# Side-chain swaps in a minibinder against a DUF4240 protein

Target, a DUF4240 domain-containing protein from unclassified Candidatus Omnitrophota: MINKREDTMTEREFWQFLEKSWEKGRAAQMTGVVDSSDPEMQAAAKYIEKHSLLPADYQNIPEGIITAMSGLLFSEKVRRRTKEAVLMILAHQQSKRVLATLEKYSKDPDRRLKVFSQLALNECEMWNT

Starting minibinder, 63 residues: RKIINLPLPESLLNELSPYEDKKAIIQIRELDESEDGGEAIVYVRMANGKTYEFEFTIRFIDR

Predicted starting complex, target first:
Amino acid sequence: MINKREDTMTEREFWQFLEKSWEKGRAAQMTGVVDSSDPEMQAAAKYIEKHSLLPADYQNIPEGIITAMSGLLFSEKVRRRTKEAVLMILAHQQSKRVLATLEKYSKDPDRRLKVFSQLALNECEMWNT
Amino acid sequence: RKIINLPLPESLLNELSPYEDKKAIIQIRELDESEDGGEAIVYVRMANGKTYEFEFTIRFIDR
């Protein structure tokens, strides 16, 4: 009976993983002001803000976990905030497989994540050059 | 008007700071000259080639 679900990650498991992966110690609190109604500038600001979701050990996440969280992108039941966090993590991976996943998602993304996913794809391309 | 608060682990900030001249989607230049904080300028280049610049004040904190 148990098959793909045992090899995948739920939204709850994903957030539990992130909580356990956060580093204790000194951090930089960066504060800025966006005084613009330009939707594109606000989308860029939102992308910056979501870097706070990156776990400290983002460079050392096992490939199996990366694969499991990637599946959340393609579920209609997964919340936007969760997909933003997954996209942020994937954007920082040196992996051609992850790059291909972001390319696939970006061809038909969730509507509210169109710009965010494009930024994530572009950042992942940077890490793989 | 929107206020952005971006708590970053110091390790991530240090990893991003030296990449000034690359075709990066996000570039962070740390201007911190004191032990309490400093300033950063973050550049975001959109897919259409347009670049947005954001100025941040940095404060170092314990977690």

The site combines a target strand, Gly25 to Val34, with neighbouring helices. The binder's first and fourth strands pair with either side of that strand through backbone hydrogen bonds. Binder side chains cover a hydrophobic patch that includes target Met30, Val34, Ala44 and Ile48, and the site extends to the target helix carrying Glu123, Met126 and Trp127.

Every structure and binding effect described here is a computational prediction, not a measurement. A script chooses the swaps, and each mutant is built from and compared with the template, the best design so far.

## The helical face and the paired strands

Today's first mutant is Ala24Leu. Predicted call: binding is about the same, and the template stays. In this binder loop, alanine only grazes target Met126. Leucine reaches target His51, but binder Ile26 loses that same partner and binder Glu10 loses its salt bridge to target Arg26. Gain and losses may cancel.

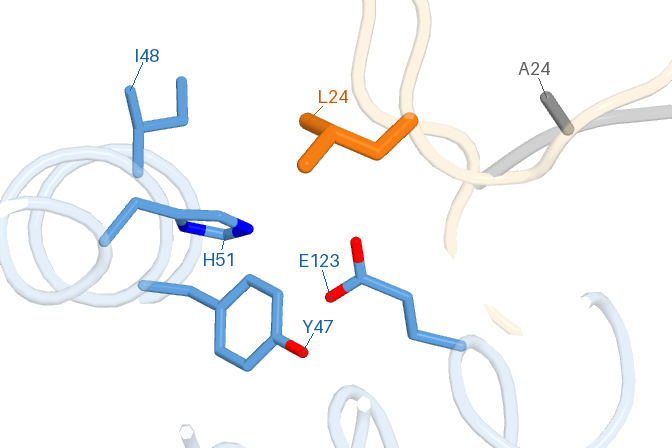
Ala24Leu near target Tyr47, Ile48, His51 and Glu123, with the old binder laid onto the new pose, the old side chain gray, the new one orange and target residues blue. Only one of the repeated predictions is pictured each time, with dashes for its possible hydrogen bonds; the text follows the consensus of the predictions, so the two can differ.

Binding is evaluated for Arg1Met, Glu10Tyr, Leu13Met and Phe54His, which together are predicted to hurt it badly and are dropped. The mutant cannot be placed reliably, so its contacts are unknown. In the template, binder Phe54 lies against target Val34, Met41, Ala44, Ala45 and Ile48. A polar histidine plausibly suits that patch poorly, and tyrosine cannot replace the charge of binder Glu10, but no swap is isolated.

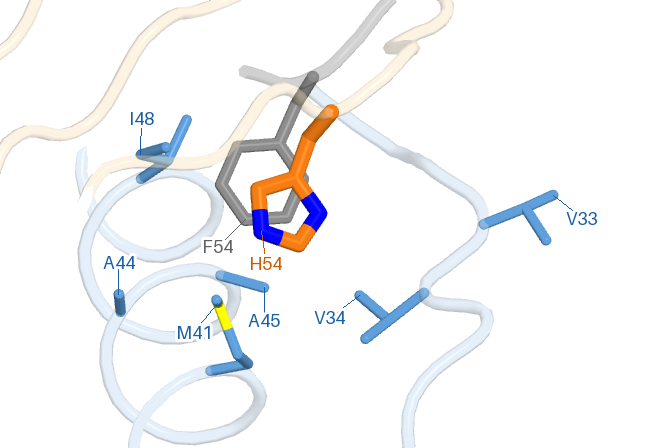
Phe54His among target Val34, Met41, Ala44, Ala45 and Ile48.

Assessed for binding to the target, the Glu55Ala mutant is predicted to bind about as strongly as the template, which stays. Both side chains merely skim target Thr31, Gly32 and Val33, so this fourth-strand position appears to contribute little.

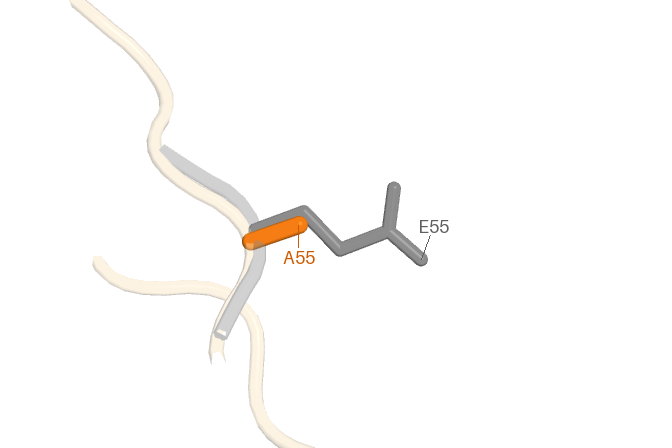
Glu55Ala, with no target residue close enough to draw.

With Leu6Val, the binder is predicted to hold the target more firmly, and this becomes the template. The first-strand residue keeps its backbone bond to target Met30 and its contacts with Met30 and Ile48, while trading target Glu49 for His51 and Ser52. Valine's shorter, β-branched side chain favors strands and may fit better here. Nearby contacts also shift: binder Leu8 gains a backbone bond to target Ala27, while binder Glu10 loses one to target Arg26.

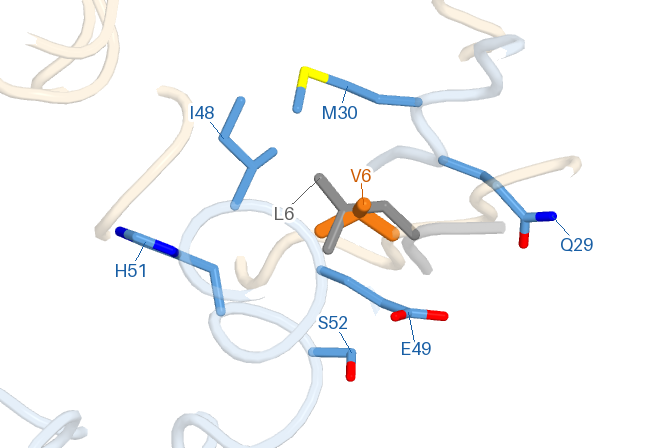
Leu6Val beside target Met30, Ile48, Glu49, His51 and Ser52.

## The first strand, the loop after the helix and the termini

Next under study are Arg1Met, Pro7Thr, Leu16Tyr and Arg63Leu together. Predicted call: enhanced binding, and all four enter the template. Binder Leu16 has no lasting target contact, whereas Tyr16 hydrogen-bonds to target His51, His92 and Glu123 and rests against Glu123, Met126 and Trp127. An aromatic ring tipped with a hydroxyl suits such a mixed surface.

Binder Thr7 replaces proline's contacts with a backbone hydrogen bond to target Ser52. Binder Met1 adds contact with target Val33, and binder Leu63 settles against target Ala27 with a backbone bond to Gly25. The tyrosine is a likely contributor, though its share cannot be separated.

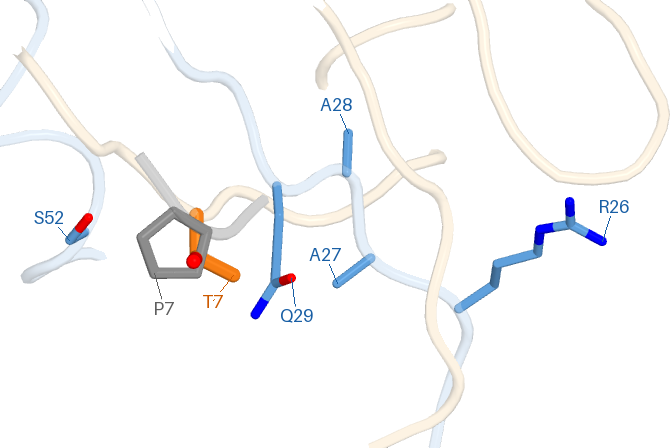
Pro7Thr near target Arg26, Ala27, Ala28, Gln29 and Ser52.

Binding is evaluated for the reversions Val6Leu, Thr7Pro, Tyr16Leu and Leu63Arg, which are predicted to hurt it greatly and are rejected. Binder Leu16 again lacks a stable partner, and the hydrogen bonds to target Ser52 and Gly25 disappear, while binder Leu6 keeps most of valine's contacts. Met1 remains in the binder, so it apparently cannot sustain the earlier gains alone.

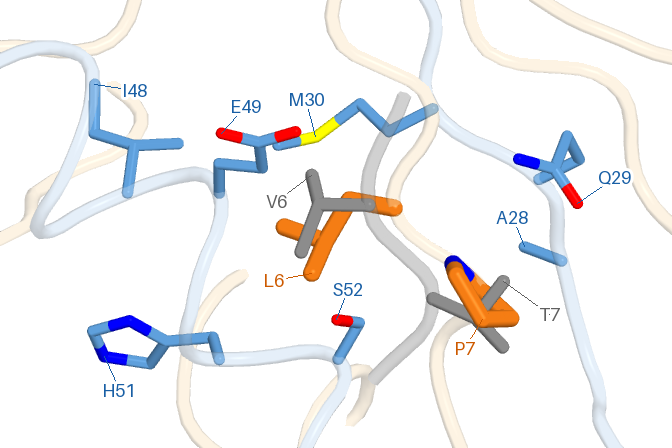
Val6Leu and Thr7Pro near target Met30, Ile48, His51 and Ser52.

## Around target Met30

Assessed against the target, the Phe56Met mutant is expected to bind about as strongly as the template, which is retained. Both fourth-strand side chains touch target Met30, Thr31, Gly32 and Ile48. Hydrophobic bulk seems sufficient here without an aromatic ring.

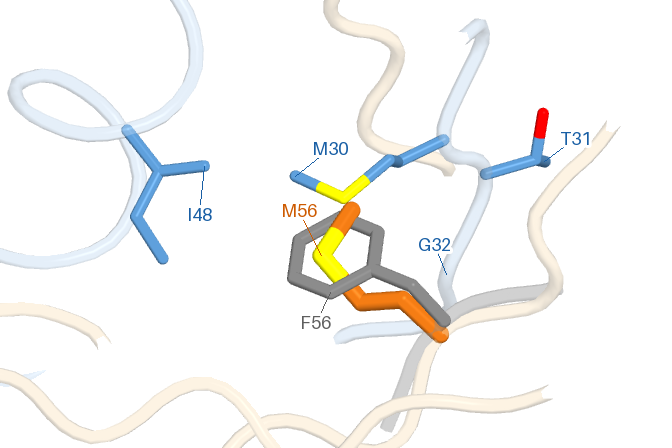
Phe56Met against target Met30, Thr31, Gly32 and Ile48.

With Leu8Gln, the modelled binder holds the target less firmly, and the swap is dropped. Glutamine keeps the backbone bond to target Ala28 and the contact with Met30, but binder Val6 loses touch with target Met30 and Ser52. Putting a polar amide beside methionine probably costs hydration and disturbs the neighbouring fit.

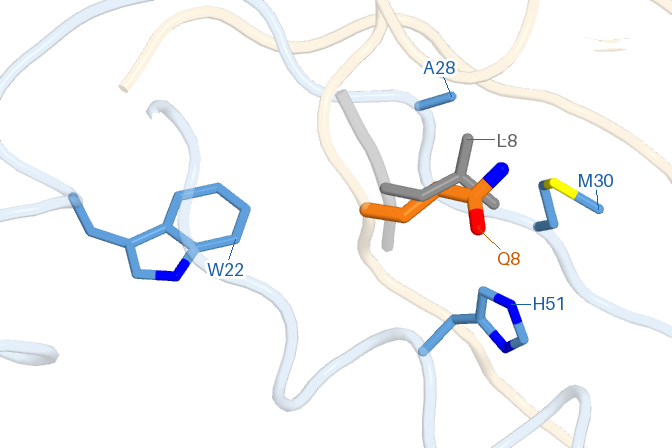
Leu8Gln near target Trp22, Ala28, Met30 and His51.

The next look is at Ile4Ala, Glu10Ala, Leu12Asn and Leu63Lys. Predicted call: sharply reduced binding, so the template stays. Binder Ala4 keeps its backbone bond but cannot reach target Val34, Ala45 and Glu49 as isoleucine does. Binder Ala10 forfeits the salt bridge to target Arg26, binder Asn12 keeps target Tyr58 but loses His92 and Trp127, and binder Lys63 has no lasting contact. Much of the strand pairing survives, which suggests that it needs side-chain support.

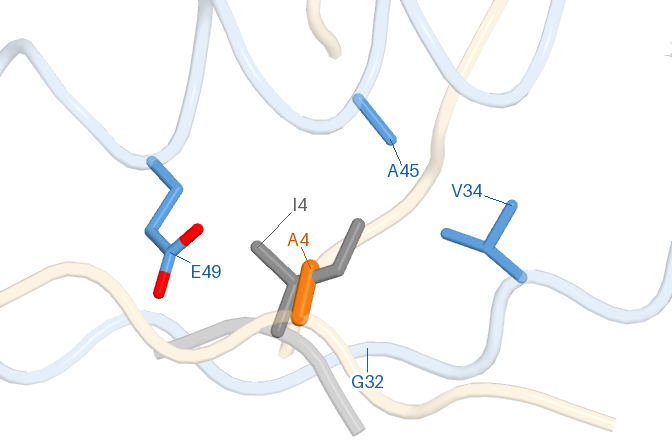
Ile4Ala beside target Gly32, Val34, Ala45 and Glu49.

Binding is evaluated for Leu8Gly, Pro9Val, Glu10Asp and Val44Ile, which are computed to hurt it severely, and none is kept. Binder Gly8 loses target Met30, while binder position 9 moves from target Ala56 and Tyr58 to Ala28 and Met30. Binder Asp10 loses target Arg26 and sits near the like-charged target Glu23. Binder Ile44 adds contacts with target Tyr47 and Leu119, but these do not rescue the set. Adding glycine and removing proline may let the end of the first strand slip.

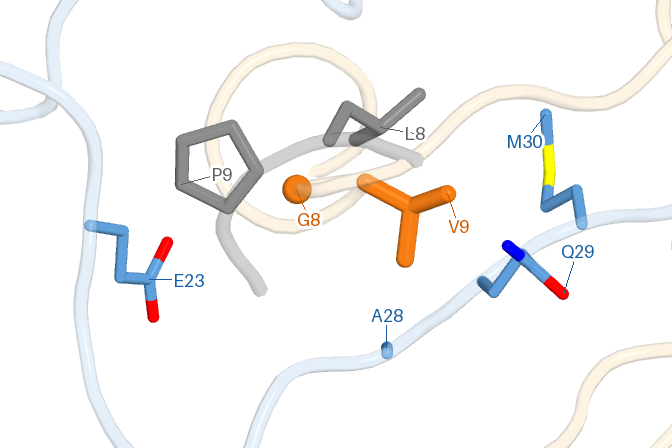
Pro9Val and Leu8Gly near target Glu23, Ala28, Gln29 and Met30, with the old binder laid onto the new pose.

## The acidic edge and the fourth strand

Assessed for binding, the Asn48Pro mutant is predicted to bind less strongly than the template and is discarded. The loop asparagine hydrogen-bonds to target Glu40, whereas proline has no donor and makes no stable contact. Farther away, binder Leu12 and Glu15 lose target Trp127, and binder Tyr16 loses its bond to target His51. Other contacts form, so the binder may shift as a whole.

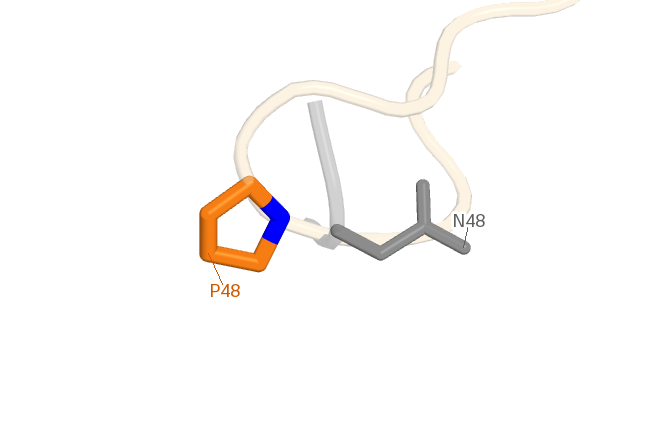
Asn48Pro, with the old binder laid onto the new pose and no target residue close enough to draw.

With Phe60Tyr, the binder is predicted to hold the target about as firmly, leaving the template unchanged. Either ring lies against target Arg26 and Ala28, and the added hydroxyl finds no evident partner.

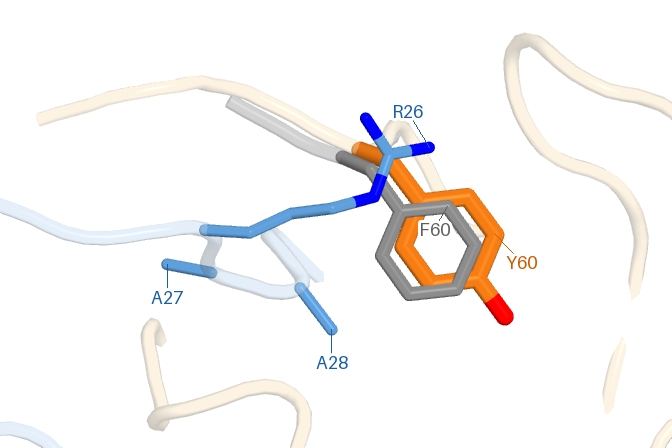
Phe60Tyr beside target Arg26, Ala27 and Ala28.

Now under study are Ala47Val, Asn48Asp, Tyr52Arg and Phe56Lys. Predicted call: greatly reduced binding, and the set is rejected. No trustworthy complex emerges, so only the old contacts offer clues. Binder Asp48 would put a negative charge by target Glu40. Binder Arg52 removes a tyrosine that hydrogen-bonds to target Asp38 and Glu40 and leans on Met41, while binder Lys56 would bring charge to target Met30 and Ile48. Any of these could contribute, as could the larger binder Val47 near target Gln118.

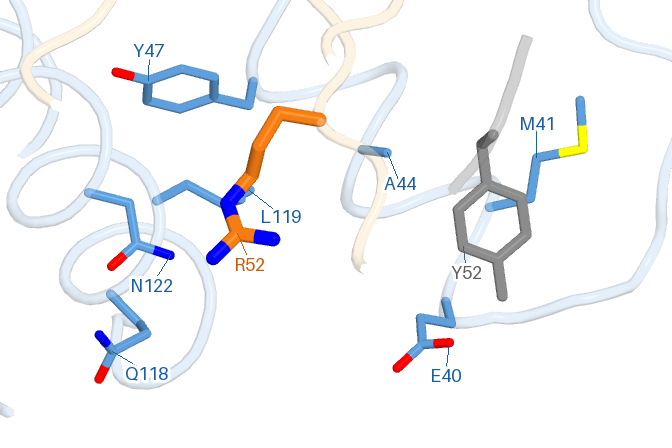
Tyr52Arg near target Glu40, Met41, Ala44 and Leu119, with the mutant laid onto the earlier design's pose.

## Along the target strand

Binding is evaluated for Thr57Glu, which is predicted neither to help nor to hurt appreciably, so the template stays. Both residues bond to target Thr31 through the backbone, which may explain the tolerance. Binder Lys2 loses its salt bridge to target Glu49 and binder Pro9 loses target Tyr58, at no clear cost.

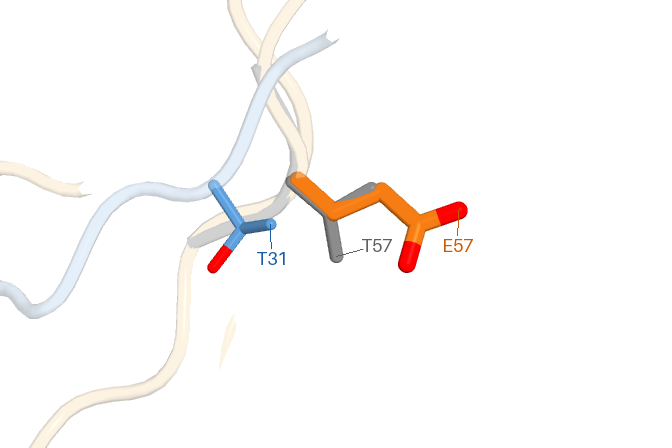
Thr57Glu beside target Thr31.

Assessed against the target, the Leu8Ile mutant is expected to bind about as strongly as the template and is not adopted. Isoleucine preserves the backbone bond to target Ala28 and the contact with Met30, and also touches target His51. Set beside the glutamine result, this suggests that hydrophobicity matters more here than exact shape.

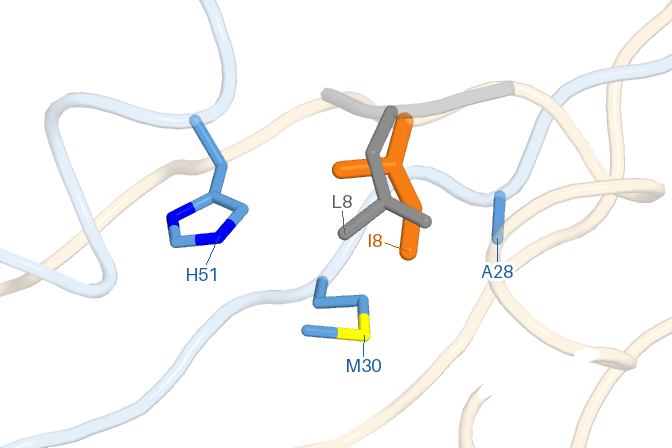
Leu8Ile near target Ala28, Met30 and His51.

With Met1Arg, Glu15Leu, Arg59Glu and Leu63Arg, the modelled binder holds the target about as firmly, and the template stands. Binder Arg1 and Arg63 gain salt bridges to target Asp35 and Glu23, respectively. Binder Leu15 still touches target Trp127, and binder Glu59 keeps the backbone bond to target Gln29. Salt bridges at the chain ends may add little because water competes for the charges, although opposing effects could also cancel.

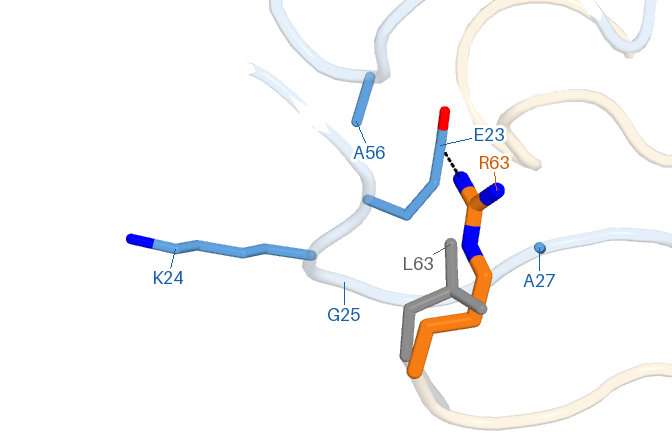
Leu63Arg near target Glu23, Lys24, Gly25, Ala27 and Ala56.

## The whole interface

The best design carries Arg1Met, Leu6Val, Pro7Thr, Leu16Tyr and Arg63Leu. It is predicted to bind far better than the starting design, with a confidently modelled interface.

Final sequence: MKIINVTLPESLLNEYSPYEDKKAIIQIRELDESEDGGEAIVYVRMANGKTYEFEFTIRFIDL

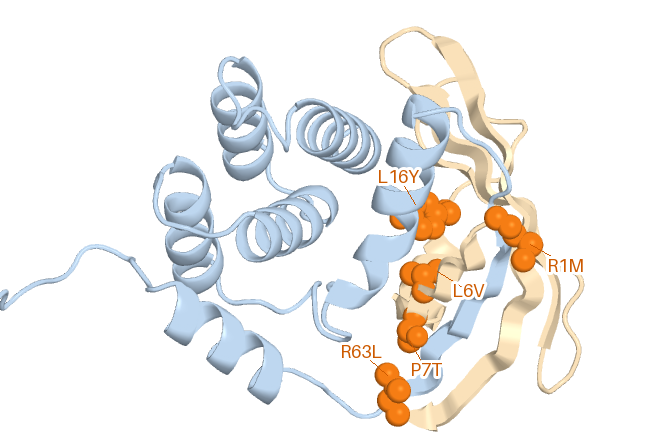
The final complex, with the target pale blue, the binder pale orange and side chains that differ from the start as orange spheres.

The predictions favor a binder that pairs with both edges of the target strand and covers the adjacent patch with hydrophobic side chains. On the binder, that means valine over leucine at position 6, leucine or isoleucine at 8, and phenylalanine or methionine at 56. Binder Ile4, Leu12 and Phe54 also look worth keeping, though that evidence comes from grouped swaps.

Around this core, the predictions favor well-matched polar groups. Binder Asn48 bonds to target Glu40 and fares better than proline. Grouped swaps also point to binder Tyr16 among target His51, His92 and Glu123, binder Glu10 against target Arg26, and binder Tyr52 by target Asp38 and Glu40.

Binder positions 24, 55, 57 and 60 tolerate the swaps tried, and extra terminal salt bridges bring no clear predicted gain. The changes to avoid, by these predictions, are polar or charged groups on the hydrophobic patch, proline at binder position 48, and probably the shrinking of first-strand anchors to alanine or glycine.